# Reshaping a helical minibinder for a streptococcal pyruvyl transferase family protein

A tyrosine stands in the middle of this site, on a helix that offers both nonpolar and charged side chains. The target is a polysaccharide pyruvyl transferase family protein from Streptococcus, and the binder is a 67-residue minibinder that meets it with two helices. All structures and outcomes here come from computational prediction of the interface, not from measurement.

Target sequence: MTKYALFTYSTGNIGDDIQSLAARRFLPQVDYMVNRDYMNDFHPDTDEEIKLIMNGWYSHHPENFPPYIPQLTPLLLSMYIDEKSKESFSRPESRDFLTAYGPVGGRSYDAVQFMDDLSGGDSYFSGCLTLTLQPEPNIPKKDFILAIDLPNDVFLKLEENSDLPILRMGADVCHRYMKPSQRLKVAQYFLYLYQSARLVVTTRLHATLPCLRDSRS

Starting binder: DDDDDDDEEEEEEEDAEFFIQFFRHLVSKNGRSKKSLEIQLEVFREWMEKNMGDFLDDSLSELDELQ

The two are predicted to dock like this:
């Protein structure tokens, strides 16, 4: 029977795990957690096919791409590679993988253009998977502003222009000893917090995307 | 089967304790106006009750000291 895997992370930013929450919605179950940046450390205990949505930013350890897991059937979408990692991603091994398992979905126009060069023209714009997140029903709105990762000068101007209490937070909240399940729960808490806030203010796009899906905003 | 049940129960108790300590750490890093703390506690309690269930009542009493 087909098995399903979901990305987990060793990074500090909970935004990575929010992307995994978005991917999980499209899986019937999760049988395995696979570290995005260390995929070749994954040694499954089955010979059955393992499907994995490979949505991600592979710039932390681009030298570890591609995975060499015989059972793996990837869905290549919402990919992004920053400029500094493009040379590593251009290796023959990566090109062969992208060609074998295309079409390749990119997170942005720049990502699609780069992946198209690697895959021989078999790439498309898929957007960011977090845009598929739906608000949880029946979360009460509370009268506060959530400020995520704001520079101090921006925060001070927000304080001057608001009568509401401001909860100031950072998104770099994960540590190396967190289990994958704990990371997903922290991500769920952040989504709950975003939906509870009257307003979310941030310089990071991923923190605002769940709020943009709220039909009442 | 018995091992699965024991492992699952211990993991849930560890997770509840983990999230209490995670929240205490989060609060220590954030701004500490009394009002923002009250809101943060209220939201965290709501989330924990929905997601951690019956294992929480004693653990959540540890948060009352922050108010």
């Amino acid at each position: 029977m087909t098995k399903y895997a979901l990305f987990t992370y060793s990074t500090g930013n909970i935004g990575d795990d929010i992307q995994s929450l978005a991917a999980r919605r499209f899986l019937p179950q999760v049988d395995y957690m696979v570290n995005r940046d260390y995929m070749n450390d994954f040694h499954p205990d089955t010979d059955e096919e393992i499907k994995l949505i490979m949505n991600g930013w592979y710039s932390h350890h681009p030298e570890n791409f591609p995975p060499y897991i015989p059972q793996l059937t990837p869905l290549l979408l919402s990919m992004y590679i920053d400029e500094k990692s493009k040379e590593s991603f251009s290796r023959p091994e990566s090109r062969d993988f992208l060609t074998a398992y295309g079409p390749v979905g990119g997170r942005s126009y720049d990502a699609v253009q780069f992946m198209d060069d690697l895959s021989g023209g078999d790439s498309y714009f898929s957007g960011c998977l977090t845009l598929t997140l739906q608000p949880e029903p029946n979360i009460p709105k509370k009268d506060f502003i959530l400020a995520i990762d704001l520079p101090n000068d921006v925060f001070l101007k927000l304080e001057e222009n608001s009568d509401l209490p401001i909860l100031r937070m950072g998104a770099d909240v994960c540590h190396r000893y967190m289990k994958p399940s704990q990371r997903l729960k922290v991500a769920q808490y952040f989504l709950y917090l975003y939906q509870s806030a009257r307003l979310v203010v941030t310089t990071r796009l991923h923190a605002t995307l769940p709020c943009l899906r709220d039909s009442r905003s | 089967d018995d091992d699965d049940d024991d492992d699952e129960e211990e993991e849930e108790e560890e997770d509840a304790e983990f999230f209490i300590q995670f929240f205490r750490h989060l609060v220590s890093k954030n701004g500490r106006s009394k009002k923002s703390l009250e809101i943060q506690l209220e939201v965290f309690r709501e989330w924990m009750e929905k997601n951690m269930g019956d294992f929480l009542d004693d653990s959540l009493s540890e948060l009352d000291e922050l108010q």

The binder's first helix sets Phe18, Phe19 and Phe22 against a target surface that includes Val173, Met178, Lys185 and Val186. Its second helix runs past target Pro165, Phe144 and Lys142 to Tyr192 and the central Tyr189. Each round changes binder residues in the working design, the best so far, and is judged against it.

## 1. Val43 to Phe

With Val43 changed to Phe in the second helix, predicted binding is much weaker. Valine nestles among target Lys142, Tyr192, Leu193 and Ser196. The ring keeps these partners and adds Phe144, but binder Glu42, Glu46 and Trp47 each lose some packing. It probably overfills the space and displaces its neighbors. Val43 stays.

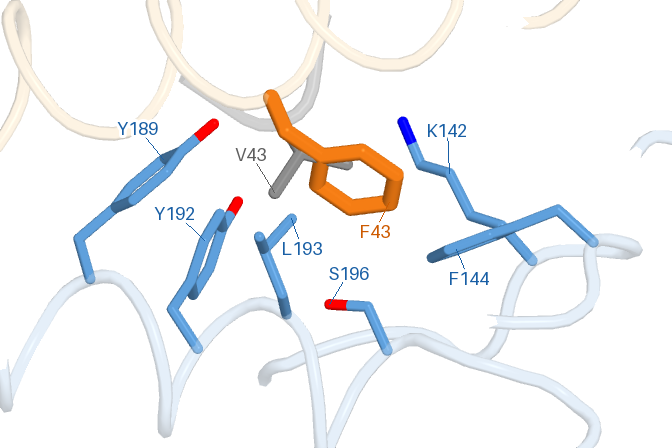
Val43 to Phe near target Lys142, Phe144, Tyr192 and Leu193, with the old side chain gray, the new one orange and the target's residues blue. Each close-up shows one of several predicted models, with close polar atoms joined by dashes; the description keeps to bonds found in a majority of the models.

## 2. Ser36 to Glu

Changing Ser36 to Glu, early in the second helix, is expected to enhance affinity. Serine only grazes target Ile166, whereas glutamate lies against Leu167. Binder Arg32 now also meets Leu167 and hydrogen bonds to the Arg168 backbone, while Asn30 slips from target Arg168 and Met169. No salt bridge appears, so the benefit may come from reach and a resettled loop. Glu36 enters the working design.

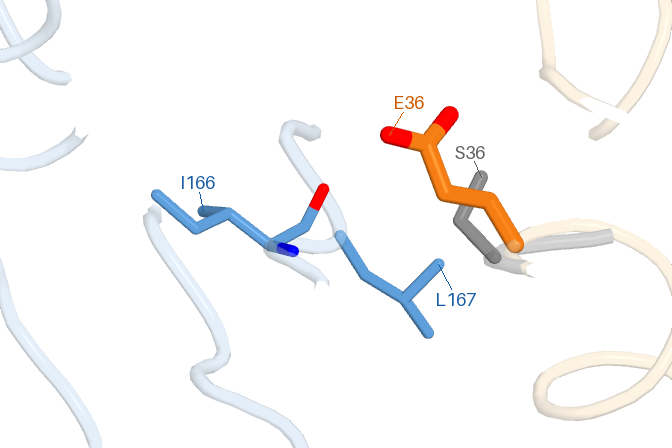
Ser36 to Glu beside target Ile166 and Leu167.

## 3. Phe22 to Trp, Trp47 to Phe

Phe22 to Trp and Trp47 to Phe together leave predicted binding about the same. Trp22 gives up target Met178, reaches Tyr189 and Phe190, and hydrogen bonds to the Val173 backbone, which a phenyl ring cannot do. Phe47 keeps tryptophan's partners, target Lys185, Gln188, Tyr189 and Tyr192. The new contacts bring no net gain, and neither change is kept.

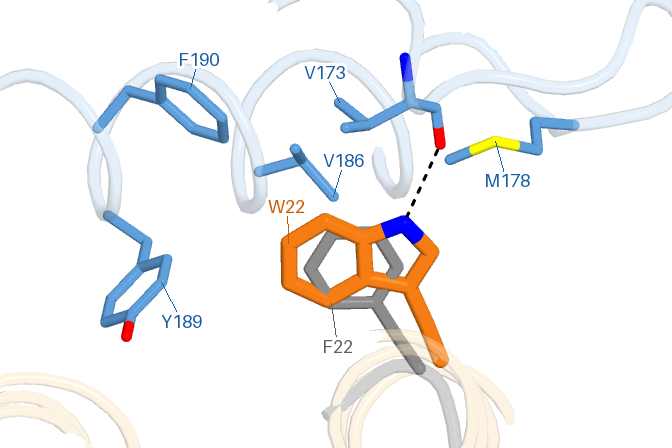
Phe22 to Trp among target Val173, Met178, Val186, Tyr189 and Phe190.

## 4. Asp15 to Glu, Phe19 to Gln

Asp15 to Glu with Phe19 to Gln, both in the first helix, is expected to reduce affinity sharply. Position 15 touches the target only lightly with either acid. Phe19 rests on target Lys185 and Val186, which glutamine merely brushes. Losing this nonpolar cover is the likelier cause, though the changes are not separated. Both are dropped.

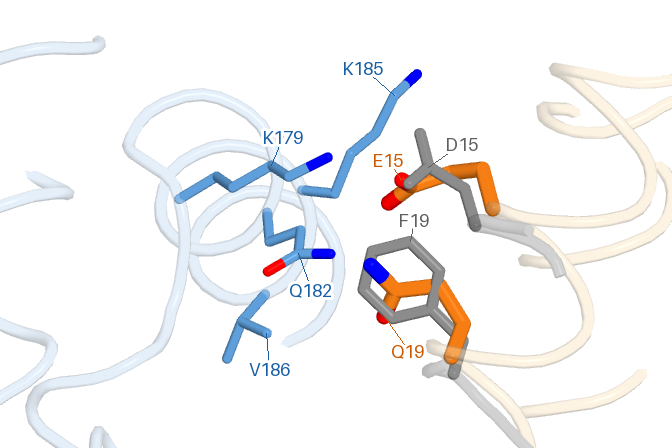
Phe19 to Gln and Asp15 to Glu near target Lys179, Gln182, Lys185 and Val186.

## 5. Glu8 to Gln, Phe22 to Trp, Trp47 to Phe

When Glu8 to Gln joins Phe22 to Trp and Trp47 to Phe, predicted binding holds roughly level. Neither residue at position 8 has a lasting contact with the target, so its charge appears to matter little. The aromatic pair behaves as in round 3, including the bond from Trp22 to target Val173. The working design stands.

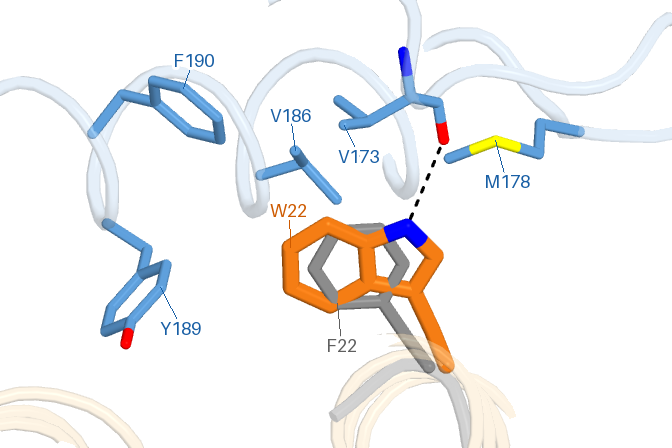
Phe22 to Trp with target Val173, Met178, Val186, Tyr189 and Phe190.

## 6. Trp47 to Phe

Trp47 to Phe alone makes little difference to predicted binding. The smaller ring still covers target Lys185, Gln188, Tyr189 and Tyr192, and binder Phe19 and Phe23 come against Tyr189. Either aromatic seems adequate here, which also suggests that round 3 did not hide a large gain behind a large loss. Trp47 remains.

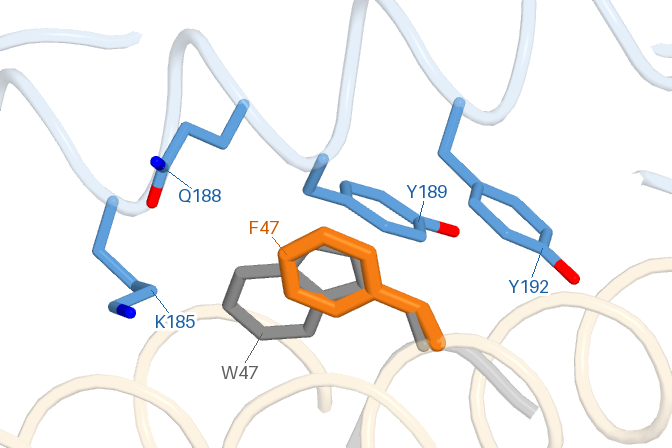
Trp47 to Phe against target Lys185, Gln188, Tyr189 and Tyr192.

## 7. Phe19 to Met, Lys50 to Gly

Predicted binding is stronger with Phe19 changed to Met and Lys50 to Gly. Methionine preserves the nonpolar contact with target Lys185 and Val186, while glycine gives up the salt bridge that Lys50 makes with target Glu136 in the working design. Elsewhere, binder Phe22 reaches Phe190 and binder Met52 reaches Lys185. The helices may be settling more closely, but neither change can take the credit alone. Both carry forward.

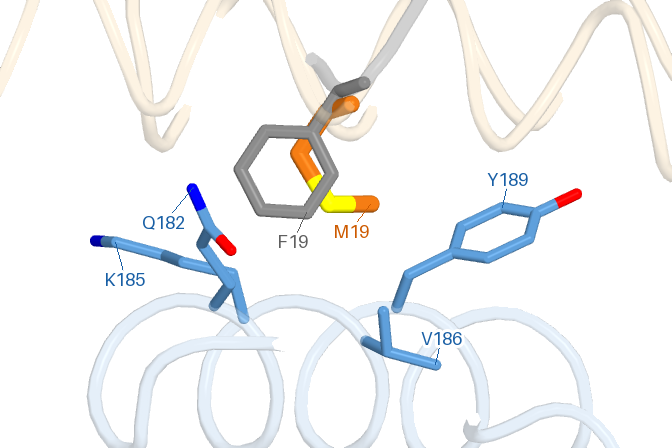
Phe19 to Met beside target Gln182, Lys185, Val186 and Tyr189.

## 8. Leu26 to Phe, Glu36 to Pro, Glu46 to Ser

The combination of Leu26 to Phe, Glu36 to Pro and Glu46 to Ser is expected to reduce affinity. Phe26 extends beyond target Met169 to Val173, Tyr189, Phe190 and Leu193. Ser46 still hydrogen bonds to target Tyr192 but loses the Lys142 salt bridge. Pro36 leaves target Leu167, and binder Arg32 loses its hold on Leu167 and Arg168. This undoes the arrangement from round 2, plausibly outweighing the ring's new contacts. None is kept.

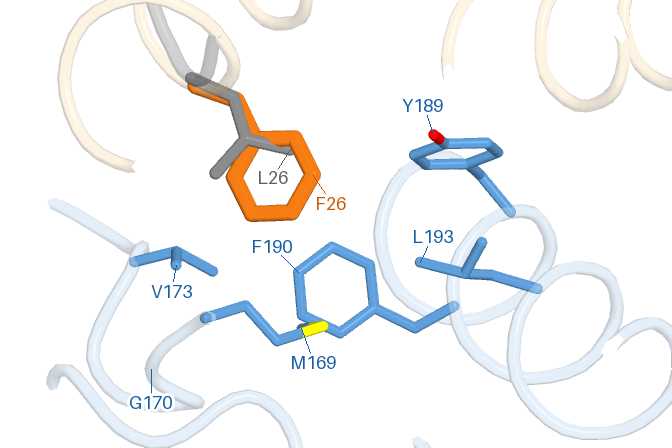
Leu26 to Phe among target Met169, Val173, Tyr189, Phe190 and Leu193.

## 9. Phe22 to Met, Phe23 to His

Changing Phe22 to Met and Phe23 to His makes predicted binding weaker. Met22 retains target Met178 and Val186 but no longer reaches Val173 or Phe190. His23 meets target Tyr189 as phenylalanine does, though with a more polar ring. Poorer filling of this hydrophobic patch is a reasonable explanation, and either change could contribute. Both phenylalanines stay.

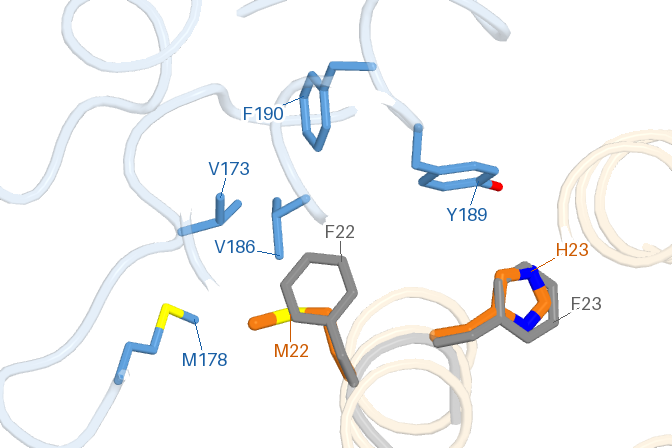
Phe22 to Met and Phe23 to His near target Val173, Met178, Val186, Tyr189 and Phe190.

## 10. Ile39 to Phe

Ile39 to Phe, in the second helix, is expected to reduce affinity. Isoleucine touches target Phe144 and Pro165, but the ring keeps only Pro165. Binder Arg32 and Glu36 lose their packing against Leu167, and Glu36 ends up near the like charge of target Glu159. As at position 43, extra bulk seems to disturb the surrounding fit. Ile39 is retained.

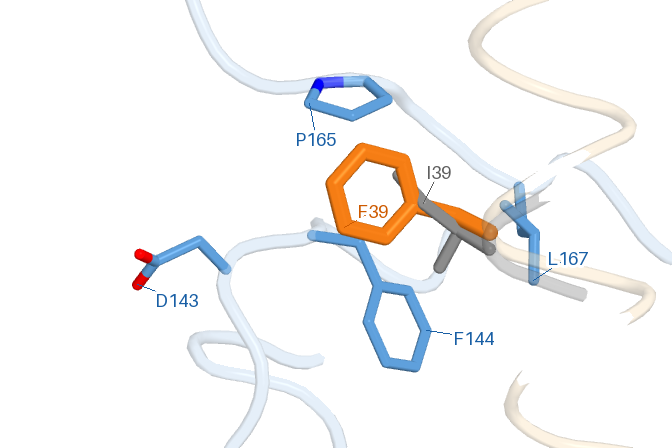
Ile39 to Phe near target Phe144, Pro165 and Leu167.

## 11. Asn30 to Tyr

Predicted binding hardly moves when Asn30, late in the first helix, becomes Tyr. Asparagine skims target Arg168 and Met169, whereas tyrosine lies against both and hydrogen bonds to the Gly170 backbone. Binder Arg32 meanwhile loses Leu167, so gains and losses may cancel. The change is not adopted.

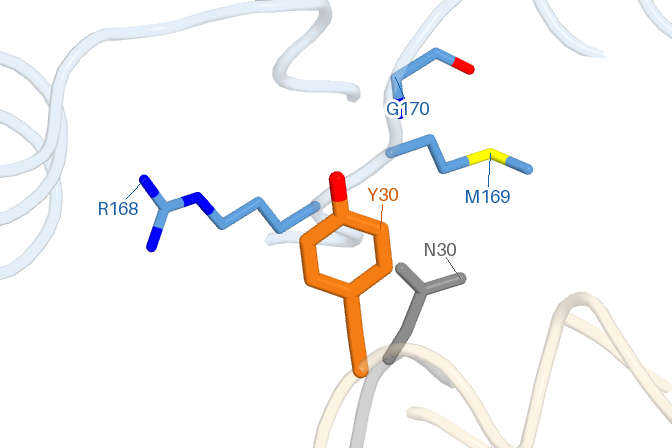
Asn30 to Tyr beside target Arg168, Met169 and Gly170.

## 12. Glu46 to Arg

Glu46 to Arg is expected to leave affinity about where it is. The salt bridge to target Lys142 and the hydrogen bond to Tyr192 disappear, but arginine's long chain lies along Tyr192 and Pro140. That packing may compensate, and an acid is evidently not essential here. The working design keeps Glu46.

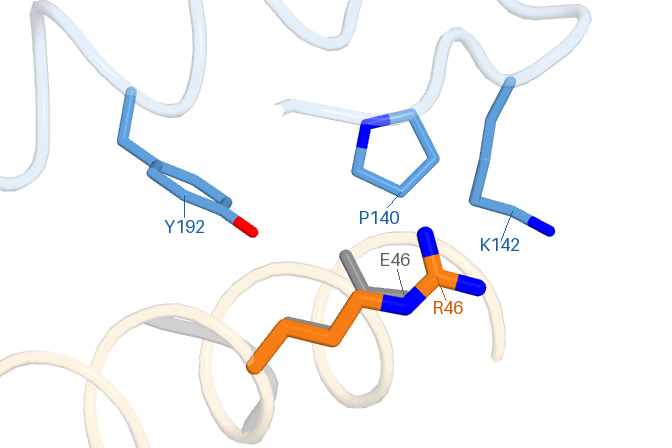
Glu46 to Arg with target Pro140, Lys142 and Tyr192.

## 13. Lys35 to Ala, Glu42 to Asp

Shortening Lys35 to Ala and Glu42 to Asp has no clear effect on predicted binding. Ala35 falls short of target Pro165, and Asp42 loses both the packing and the salt bridge with target Lys142. These contacts appear to contribute little, perhaps because they are exposed to water. Neither change goes forward.

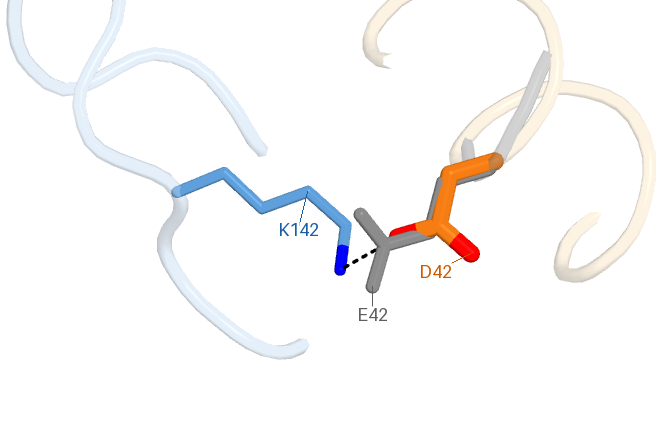
Glu42 to Asp beside target Lys142.

## 14. Asp15 to Ala, Arg32 to Met

With Asp15 changed to Ala and Arg32 to Met, predicted binding is similar. Ala15 sheds aspartate's faint contacts, and binder Glu14 loses its salt bridge to target Lys179. In the loop between the helices, Met32 keeps target Leu167 but not the hydrogen bond to Arg168. A new hydrogen bond from binder Gln40 to Tyr189 may offset these losses. Both changes are set aside.

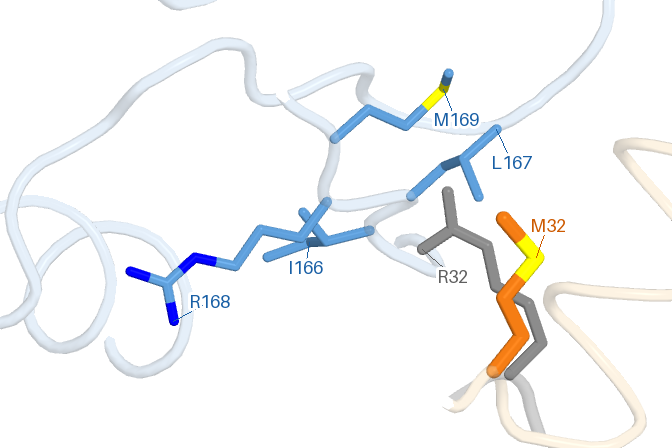
Arg32 to Met near target Ile166, Leu167, Arg168 and Met169.

## 15. Asp15 to Thr, Arg32 to Met

Pairing Asp15 to Thr with Arg32 to Met leaves expected affinity essentially unchanged. Thr15 leans on target Lys185, while Met32 now only grazes Leu167. Binder Glu36 takes over the hydrogen bond to the Arg168 backbone, and Glu14 and Gln40 shift as in round 14. Position 15 looks permissive, which further points to Gln19 as the difficulty in round 4. The working design is unaltered.

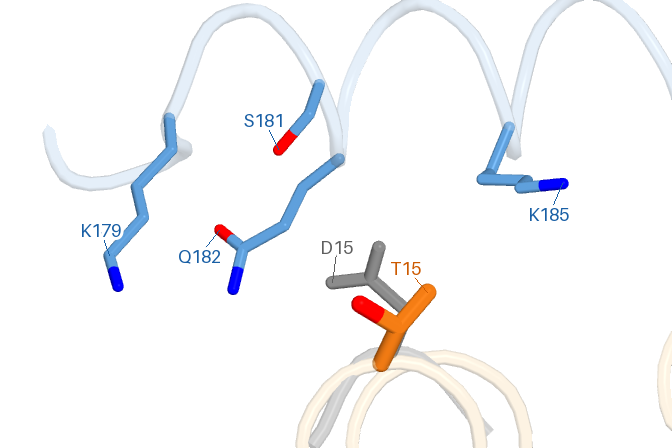
Asp15 to Thr near target Lys179, Ser181, Gln182 and Lys185.

## 16. Phe22 to Trp, Asn30 to Gln, Gln67 to Leu

Phe22 to Trp, Asn30 to Gln and Gln67 to Leu together are expected to enhance affinity. Trp22 trades target Met178 for Tyr189, keeps Val173, Val186 and Phe190, and hydrogen bonds to the Val173 backbone. Gln30 contacts the target as lightly as asparagine, and the terminal residue has no stable contact before or after. Trp22 is the most visible difference, but it brought no gain in rounds 3 and 5, so any benefit may depend on its companions or on the round 7 changes. All three join the working design.

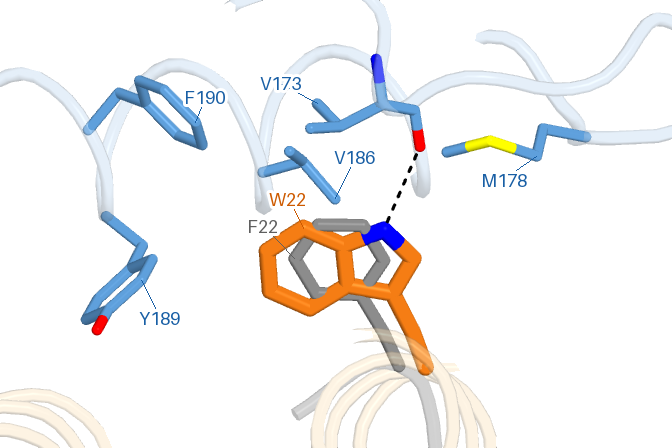
Phe22 to Trp surrounded by target Val173, Met178, Val186, Tyr189 and Phe190.

## 17. Met19 to Leu

Met19 to Leu yields about the same predicted binding. Leucine stays against target Lys185 but lets go of Val186. Nonpolar character seems to matter more here than exact shape, consistent with the Phe and Gln variants. Met19 stays.

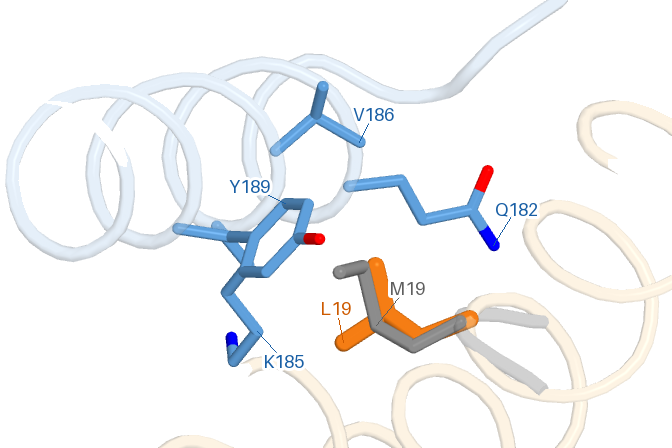
Met19 to Leu near target Gln182, Lys185, Val186 and Tyr189.

## 18. Glu17 to Ala, Leu26 to Phe

After Glu17 to Ala and Leu26 to Phe, expected affinity is little changed. Position 17 makes no lasting target contact either way. Leu26 now just brushes target Met169 and Val173, while phenylalanine presses against both and reaches Phe190. The contacts do not explain why this adds nothing. Neither change is kept.

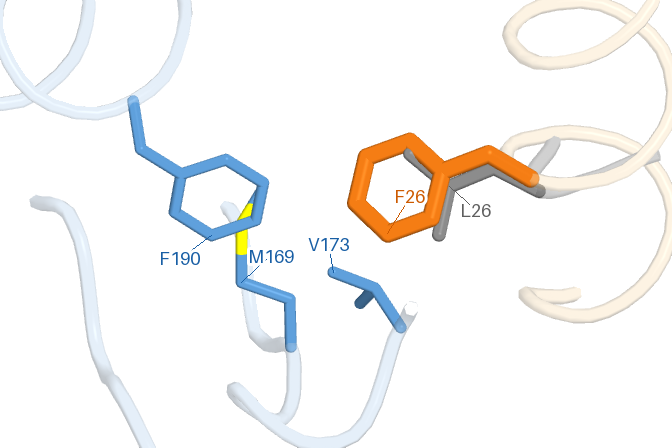
Leu26 to Phe against target Met169, Val173 and Phe190.

## The resulting design

The best design overall is the one from round 16, carrying Phe19 to Met, Phe22 to Trp, Asn30 to Gln, Ser36 to Glu, Lys50 to Gly and Gln67 to Leu. Its predicted binding is much stronger than the starting binder's, and its interface is modelled with confidence.

Final binder: DDDDDDDEEEEEEEDAEFMIQWFRHLVSKQGRSKKELEIQLEVFREWMEGNMGDFLDDSLSELDELL

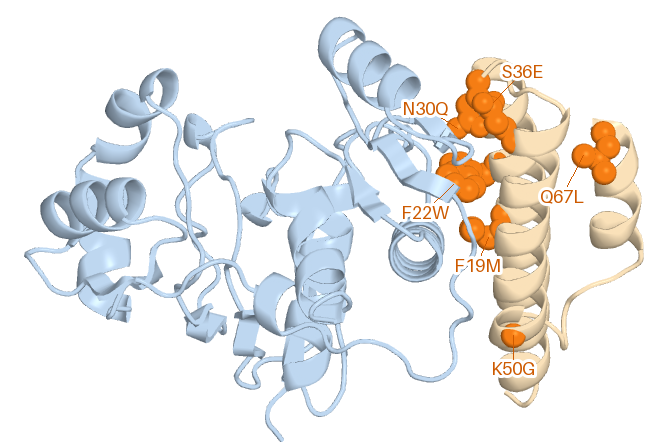
The whole final complex, with the target pale blue, the binder pale orange and the side chains that differ from the start as orange spheres.

## What this target wants

On the binder's first helix, the predictions favor a nonpolar side chain at position 19, such as Met or Leu, over target Lys185 and Val186. At position 22 they favor an aromatic ring in the patch formed by Val173, Val186, Tyr189 and Phe190, where Trp can also bond to the backbone.

On the second helix, they favor Glu over Ser at position 36, reaching target Leu167, and compact branched residues at 39 and 43, where Ile and Val fit beside Phe144 and its neighbors. Either Trp or Phe serves at position 47, against Tyr189 and Tyr192. The individual salt bridges at the edges appear negotiable.

The clearest thing to avoid is Phe at 39 or 43. Gln19, Pro36 and the Met22 and His23 pair are also suspect, though each appears only within combined changes. Throughout, the predictions favor side chains that fit without dislodging their neighbors, and added contacts alone are no assurance of stronger predicted binding.